# Side-chain replacements in a nanobody against an Enterococcus MazF toxin

The surface covered by the starting nanobody was a largely nonpolar helical face, with adjoining loops, on a MazF-family toxin from Enterococcus. All structures and binding effects were computed rather than measured, and may be mistaken.

Target: MDKPKEFPKQGDIITINFNPSAGREIQKRRPALVVSTDNYNLVTGLVAVCPITSTKKEHFIPLNENHQIKGYVNALQVKTLDYKARHWKKIEKATLSELGQVAQTINMIFSFDTLLGE

Starting nanobody: QVQLVESGGGLVQAGGSLRLSCAVSGRGLSTALMGWFRQAPGKEREFVATIKWKEDDSLYADSVKGRFTISRDTAKNMVFLQMNSLKIEDTALYYCAVLPEFNLLAMMQAGFYDYWGQGTQVTVSS

The two are predicted to dock like this:
């Protein structure tokens, strides 16, 4: 009987190693918000994340004060990582309100609704 | 299968309050979002609020934030929408809906909710 595998779930706040990185890509081990679906994460061994930073900037989503992780979600920098190779760890979950704001920013980047509908 | 029955709609004066109820039956709701949507005549169905079935964690449309409160009672299999400070533009047919599995991009989109009630009418008069 197989045990469930541990994997990052959509809406988790995790820590993960972003190195190696290039150019303006985020570096080092950092907190991040998981935005890819559970099925994608489980099946592929990959995870799409938005990094969390201490720097306040326009369009960054502030985390609720009650979180263990403090800072701002940079939803402008979605990055796909191999979580098995990068020593990820779950810390907590984002609230639906935080996730709603992140989703709006991601939709702004891709505009899928405009491309698929009229 | 999940079945939903709304109640509590009616006629109310602007500034008034109503509480909508949704009786939920079915299994497999542990990861579900329970939502309220509304549709005014001639308009698209619009998102109002959603809440996790298993946790007190909710999200509201900007147009209702601060006036409406979504809640649920898992012991009684009920979802509620408390509507305060009602405005004429809140007049609509209100639907309870279920998204069986949480999804970041789907949670505010009516087209991704799988199960729907028949709706309850809310009419706000001046």
């Amino acid at each position: 009987m197989d045990k469930p595998k541990e994997f990052p779930k959509q809406g988790d706040i995790i820590t993960i190693n972003f190195n190696p990185s290039a150019g303006r890509e985020i570096q080092k081990r950092r907190p991040a918000l998981v935005v890819s679906t559970d099925n994608y994460n489980l099946v592929t061994g990959l995870v799409a994340v938005c990094p969390i930073t201490s720097t306040k900037k326009e369009h960054f989503i502030p985390l609720n004060e009650n979180h263990q992780i403090k800072g701002y979600v940079n939803a402008l920098q979605v990055k796909t990582l191999d979580y098995k190779a990068r020593h990820w760890k779950k810390i907590e979950k984002a609230t639906l309100s935080e996730l709603g704001q992140v989703a709006q920013t991601i939709n702004m980047i891709f505009s899928f609704d405009t491309l698929l509908g009229e | 299968q999940v079945q939903l029955v709304e109640s509590g709609g009616g006629l109310v004066q602007a500034g008034g309050s109503l509480r909508l109820s949704c009786a939920v039956s079915g299994r497999g709701l542990s990861t579900a979002l329970m939502g309220w949507f509304r549709q005014a005549p001639g308009k698209e169905r619009e998102f109002v609020a959603t809440i996790k079935w298993k946790e007190d964690d909710s999200l509201y449309a900007d147009s209702v934030k601060g006036r409406f409160t979504i809640s649920r009672d898992t012991a009684k299999n009920m979802v509620f929408l408390q509507m305060n400070s009602l405005k004429i533009e809140d007049t609509a047919l209100y639907y309870c809906a279920v998204l069986p599995e949480f999804n970041l991009l789907a949670m505010m989109q009516a087209g991704f909710y799988d199960y729907w009630g028949q709706g309850t009418q809310v009419t706000v008069s001046s």

Residues were numbered sequentially along each chain, without an antibody numbering scheme. The binder's CDR2 loop lay around target Leu96, while CDR3 spanned the helix and reached target Gln10 and Val35. Each trial modified the working design, the best obtained up to that point.

## p.Leu104Tyr/p.Leu105Lys

In CDR3, Leu104 rested against target Gln10, Val35, Leu99 and Ala103, its backbone hydrogen-bonding to Gln10; Leu105 grazed target Ala103 and Asn107. The variant, modelled in complex with the target, was seemingly a far weaker binder. No reliable pose emerged. Added bulk or charge may have suited this nonpolar patch poorly.

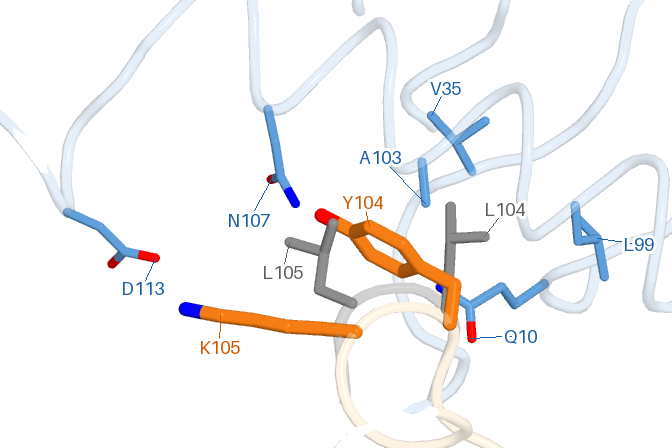
Replacements p.Leu104Tyr/p.Leu105Lys near target Gln10, Val35, Leu99 and Ala103, with old side chains gray, new ones orange and target residues blue. Throughout, dashed lines are the polar contacts of just the one model drawn; some don't hold up in repeat predictions, and the text doesn't count them.

## p.Thr31Gly/p.Ser58Phe/p.Gln109Lys

Neither Thr31 (CDR1) nor Gln109 (CDR3) made steady target contact, and Ser58 (CDR2) only brushed target Leu96 and Ser97. With these replacements in place, the binder was predicted to outbind the working design, and all were retained. Gly31 and Phe58 added no contacts, but Lys109 formed a salt bridge with target Asp113, a plausible source of the gain.

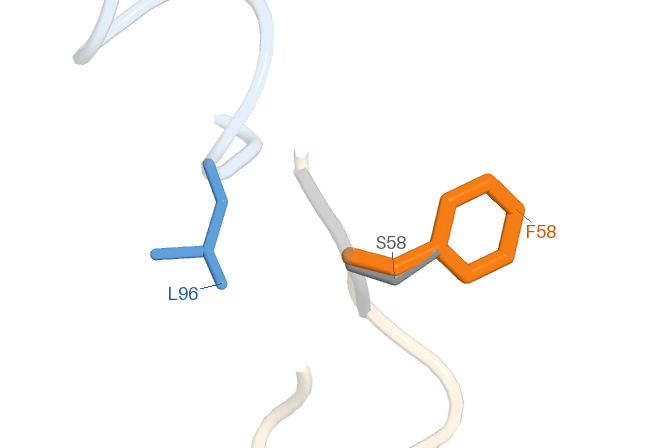
Replacement p.Ser58Phe with target Leu96.

## p.Glu101Arg/p.Ala106Gly

Both CDR3 positions lacked steady contact with the target. Once the pair was introduced, predicted binding became tighter, and the variant became the working design. Neither new residue engaged the target, although binder Leu33 now met target Leu96. The loop may have settled differently, but the contacts did not establish a cause.

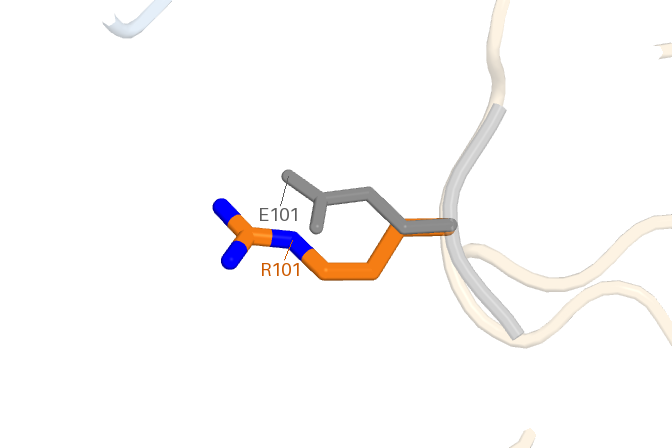
Replacement p.Glu101Arg, with no target residue close enough to be drawn.

## p.Lys109Gly

This replacement removed the side chain paired with target Asp113. The predicted verdict on binding was a decline, so lysine stayed. Gly109 made no steady contact, which supported a contribution from the salt bridge, although glycine might also have loosened the loop.

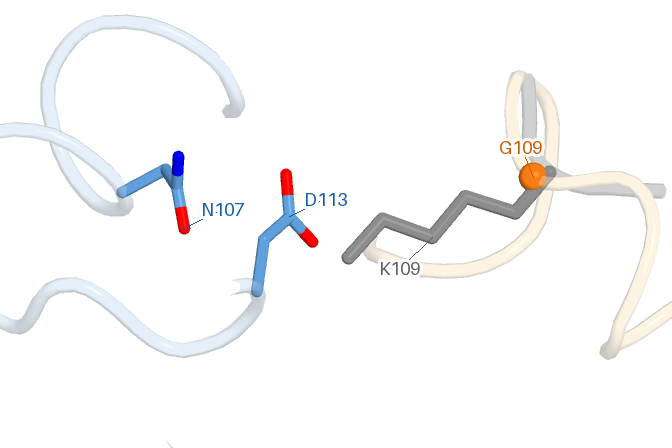
Replacement p.Lys109Gly with target Asn107 and Asp113.

## p.Leu33Lys/p.Lys52Tyr

Leu33 in CDR1 and Lys52 in CDR2 both leaned on target Leu96. Modelled with the target, this variant seemed a much weaker binder. It could not be placed with confidence. Lysine at 33 would have brought charge to a leucine–leucine contact, but this trial alone could not separate the replacements.

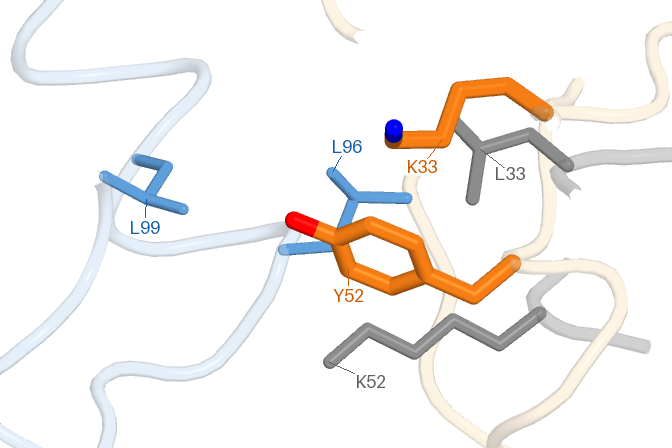
Replacements p.Leu33Lys/p.Lys52Tyr with target Leu96 and Leu99.

## p.Thr50Asn/p.Lys52Tyr/p.Leu104Phe

In CDR2, Thr50 skimmed target Leu96 and Lys52 lay against it, while Leu104 occupied the patch around target Val35. With these replacements, the modelled binder appeared to fall far short of the working design. Its pose was uncertain. Phenylalanine preserved hydrophobicity at 104, so shape was a possible problem, as were the accompanying changes.

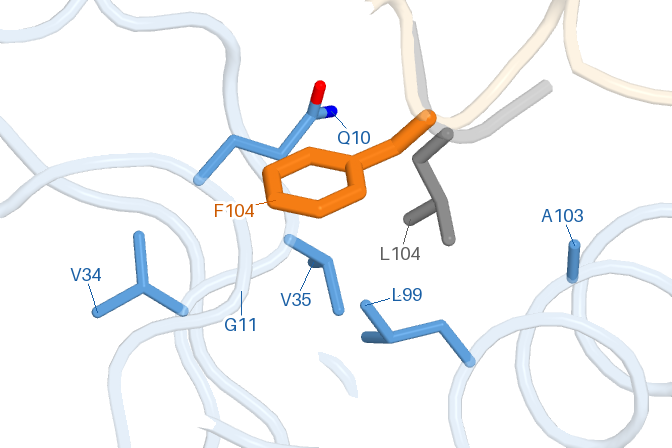
Replacement p.Leu104Phe, laid onto the earlier design's pose, with target Gln10, Val35, Leu99 and Ala103.

## p.Thr50Ser/p.Asp57Gly/p.Leu105Asn

Asp57 in CDR2 contacted target Thr95 and Leu96 and hydrogen-bonded to the Leu96 backbone. Thr50 lay at the margin of that leucine, and Leu105 touched target Ala103. Once all were replaced, expected binding became far weaker. No dependable pose remained, perhaps because glycine could not supply a side-chain hydrogen bond and asparagine made a nonpolar contact polar.

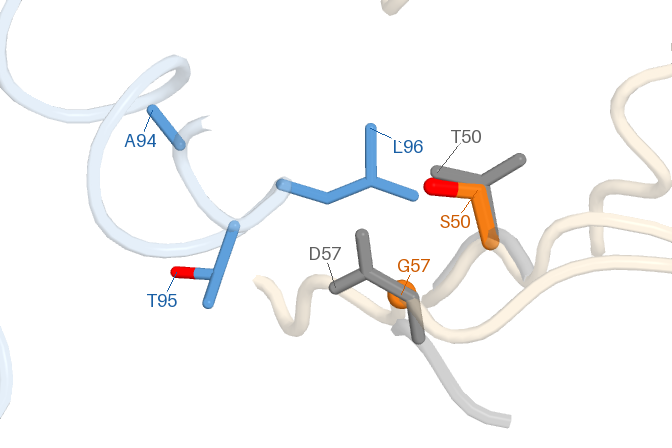
Replacements p.Thr50Ser/p.Asp57Gly, laid onto the earlier design's pose, with target Ala94, Thr95 and Leu96.

## p.Asp57Pro/p.Leu59Asn/p.Leu104Val

This trial altered the hydrogen-bonding Asp57, the CDR2 residue Leu59, which touched target Leu96 and Gly100, and Leu104 beside target Val35. The computed verdict on binding was a large deterioration. The complex had no trustworthy arrangement. Proline lacked the carboxylate, asparagine was polar and valine had less reach; any of these could have been responsible.

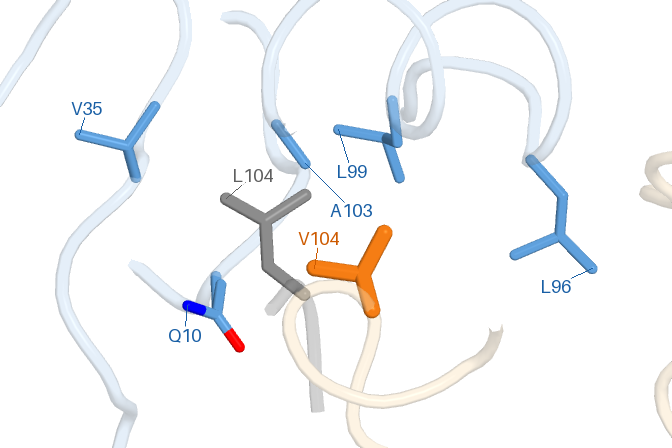
Replacement p.Leu104Val, laid onto the earlier design's pose, with target Gln10, Val35, Leu99 and Ala103.

## p.Phe102Val

The ring of Phe102 in CDR3 lay against target Gln10, Leu96 and Leu99. The modelled valine variant was seemingly a weaker binder. Val102 only grazed Leu96, binder Leu104 lost its hydrogen bond and packing with Gln10, and binder Leu33 left Leu96. New contacts from binder Leu59, Leu105 and Met107 evidently did not compensate. The ring probably both filled space and positioned its neighbours.

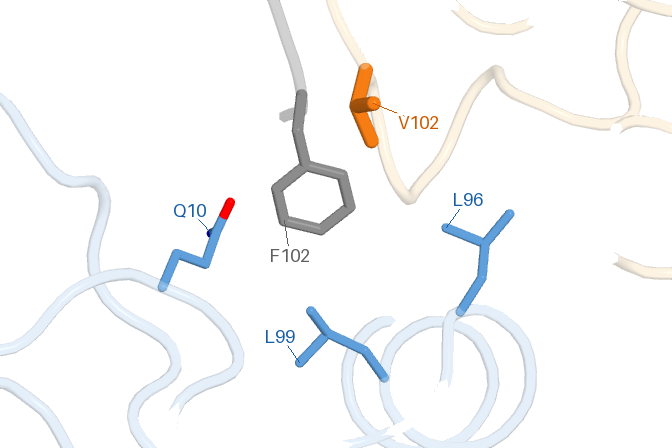
Replacement p.Phe102Val with target Gln10, Leu96 and Leu99.

## p.Lys52Tyr

Lys52, which lay against target Leu96, was now replaced alone. With tyrosine in place, the binder was predicted to surpass the working design, and the replacement was carried forward. Tyr52 kept the same partner, probably offering the leucine a broader, uncharged surface. This implicated p.Leu33Lys, and one or both of p.Thr50Asn and p.Leu104Phe, in the earlier losses involving this tyrosine.

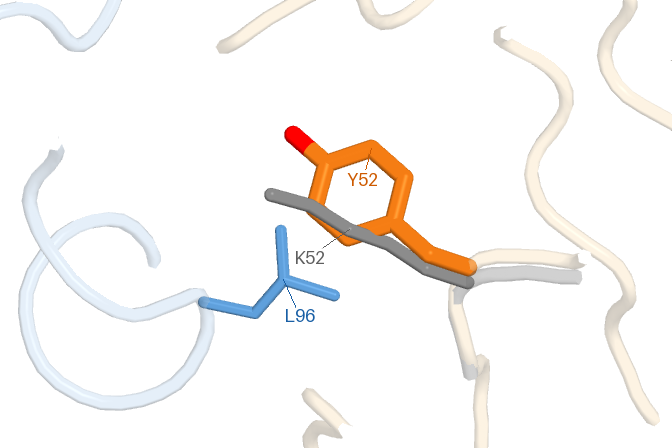
Replacement p.Lys52Tyr with target Leu96.

## p.Leu33Gln/p.Tyr52Ser/p.Asn103Glu

Leu33 and Tyr52 both bore on target Leu96, while Asn103 in CDR3 lightly touched target Gln10. Once these replacements were made, the binder became far weaker in the prediction. No convincing pose was found. Glutamine and serine would have stripped nonpolar cover from Leu96, though the new glutamate may also have mattered.

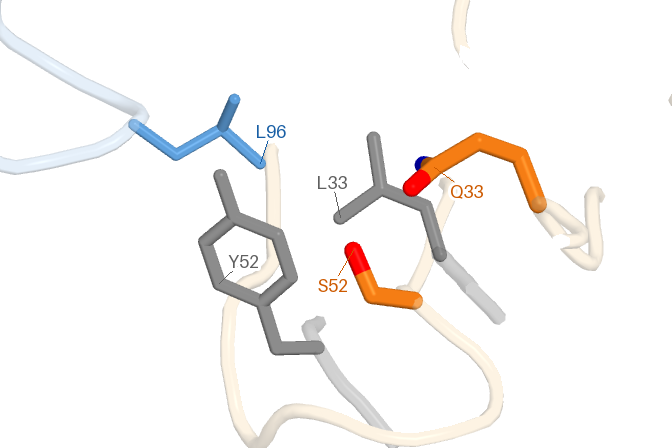
Replacements p.Leu33Gln/p.Tyr52Ser with target Leu96.

## p.Leu33Arg/p.Leu59Met

Both binder leucines contacted target Leu96. The verdict was again computed as a steep loss of binding. The binder's placement was unresolved. Methionine was a conservative substitute, so arginine was the likelier cause, consistent with the other polar residues tried at 33.

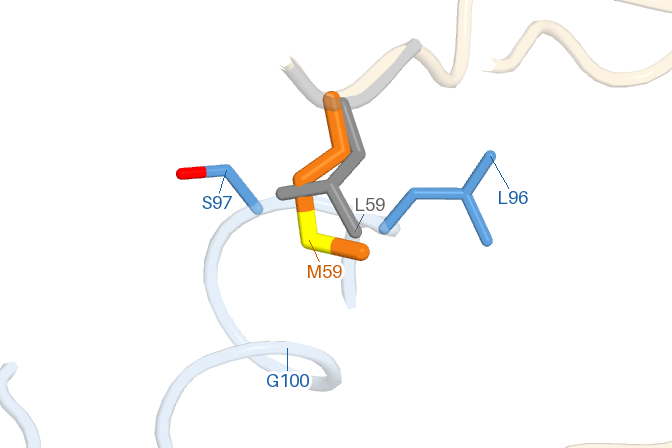
Replacement p.Leu59Met, laid onto the earlier design's pose, with target Leu96, Ser97 and Gly100.

## p.Leu104Arg

Leu104, nestled among target Gln10, Val35, Leu99 and Ala103, was changed alone. In the modelled complex, the variant seemed a far weaker binder. Arg104 kept the backbone hydrogen bond to Gln10 but lost the packing, and the pose shifted. Binder Asn103 gained contacts with target Gln10 and Thr37, and binder Leu105 with Val35, but binder Leu59 and Phe102 left Leu96. The patch apparently could not accommodate a long, charged side chain.

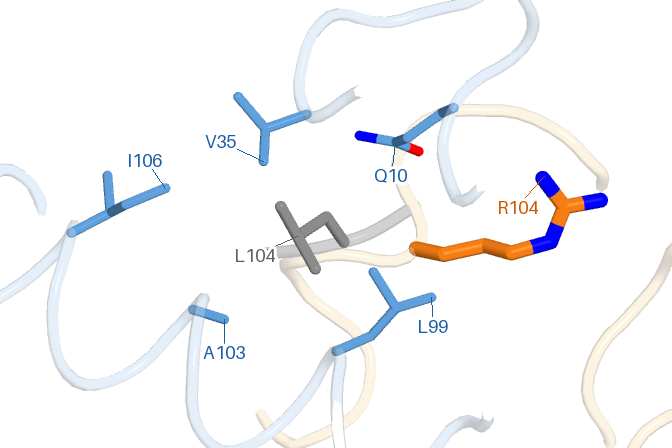
Replacement p.Leu104Arg with target Gln10, Val35, Leu99 and Ala103.

## p.Asp57Gly/p.Leu105Phe

Asp57 held target Thr95 and Leu96, including the latter's backbone, and Leu105 rested on target Ala103. With both replaced, the binder was predicted to underperform the working design by a wide margin. Phe105 extended its contacts to target Ile106 and Asn107, whereas Gly57 lost the hydrogen bond and scarcely reached Leu96. That loss probably dominated, although the phenylalanine was not tested alone.

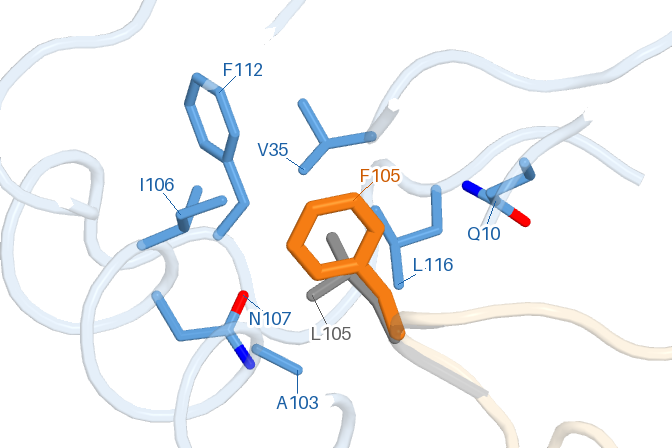
Replacement p.Leu105Phe with target Ala103, Ile106 and Asn107.

## p.Phe102Tyr/p.Leu105Val/p.Met107Ile

Within CDR3, Phe102 contacted target Gln10, Leu96 and Leu99, Leu105 met target Ala103, and Met107 met Leu99. Once these replacements were introduced, predicted binding became much weaker. No pose was well supported, leaving the cause unclear. An added hydroxyl or the β-branched side chains may have disturbed a close fit.

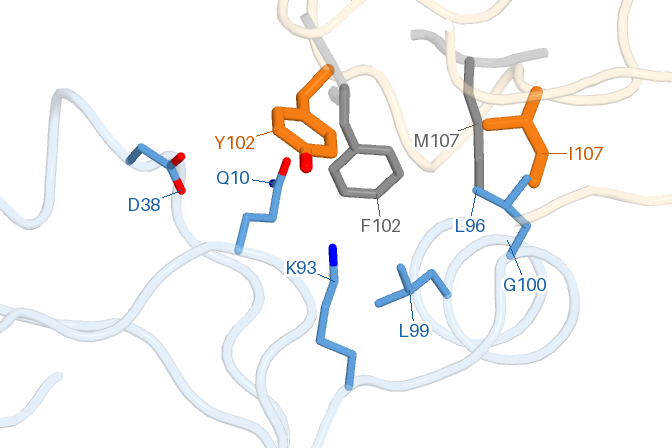
Replacements p.Phe102Tyr/p.Met107Ile with target Gln10, Leu96 and Leu99.

## The resulting design and the target's preferences

The best design carried p.Thr31Gly/p.Lys52Tyr/p.Ser58Phe/p.Glu101Arg/p.Ala106Gly/p.Gln109Lys. It was predicted to bind far better than the starting nanobody, with moderate confidence in the interface.

Final nanobody: QVQLVESGGGLVQAGGSLRLSCAVSGRGLSGALMGWFRQAPGKEREFVATIYWKEDDFLYADSVKGRFTISRDTAKNMVFLQMNSLKIEDTALYYCAVLPRFNLLGMMKAGFYDYWGQGTQVTVSS

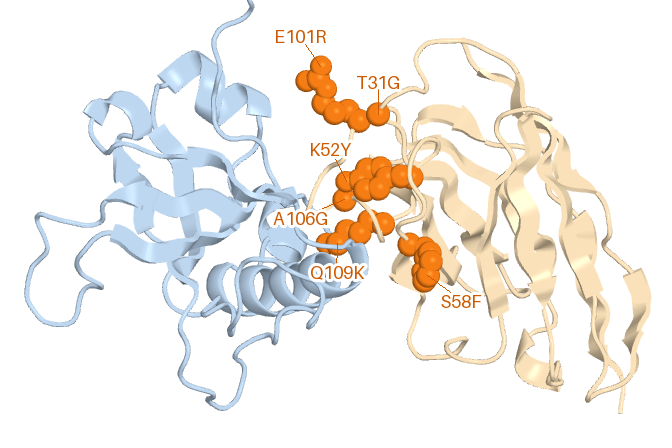
The whole final complex, with the target pale blue, the binder pale orange and side chains differing from the start as orange spheres.

The predictions favored nonpolar cover for target Leu96, supplied by binder Leu33, Tyr52, Leu59 and Phe102, with Asp57 hydrogen-bonding to its backbone. In CDR3 they favored phenylalanine at 102 and leucine at 104, the latter fitting among target Gln10, Val35, Leu99 and Ala103. Binder Leu105, Met107 and Met108 extended the nonpolar surface along the helix.

Charge seemed best placed at the periphery. Binder Glu55 paired with target Lys93 in the final model, and lysine outperformed glycine at 109, although its bridge to target Asp113 was not among the final contacts.

The predictions argued most directly against shrinking Phe102 or placing charge at 33 or 104. Every variant that removed Asp57, or put an aromatic or smaller residue at 104, also fared far worse, though always in combination with other replacements.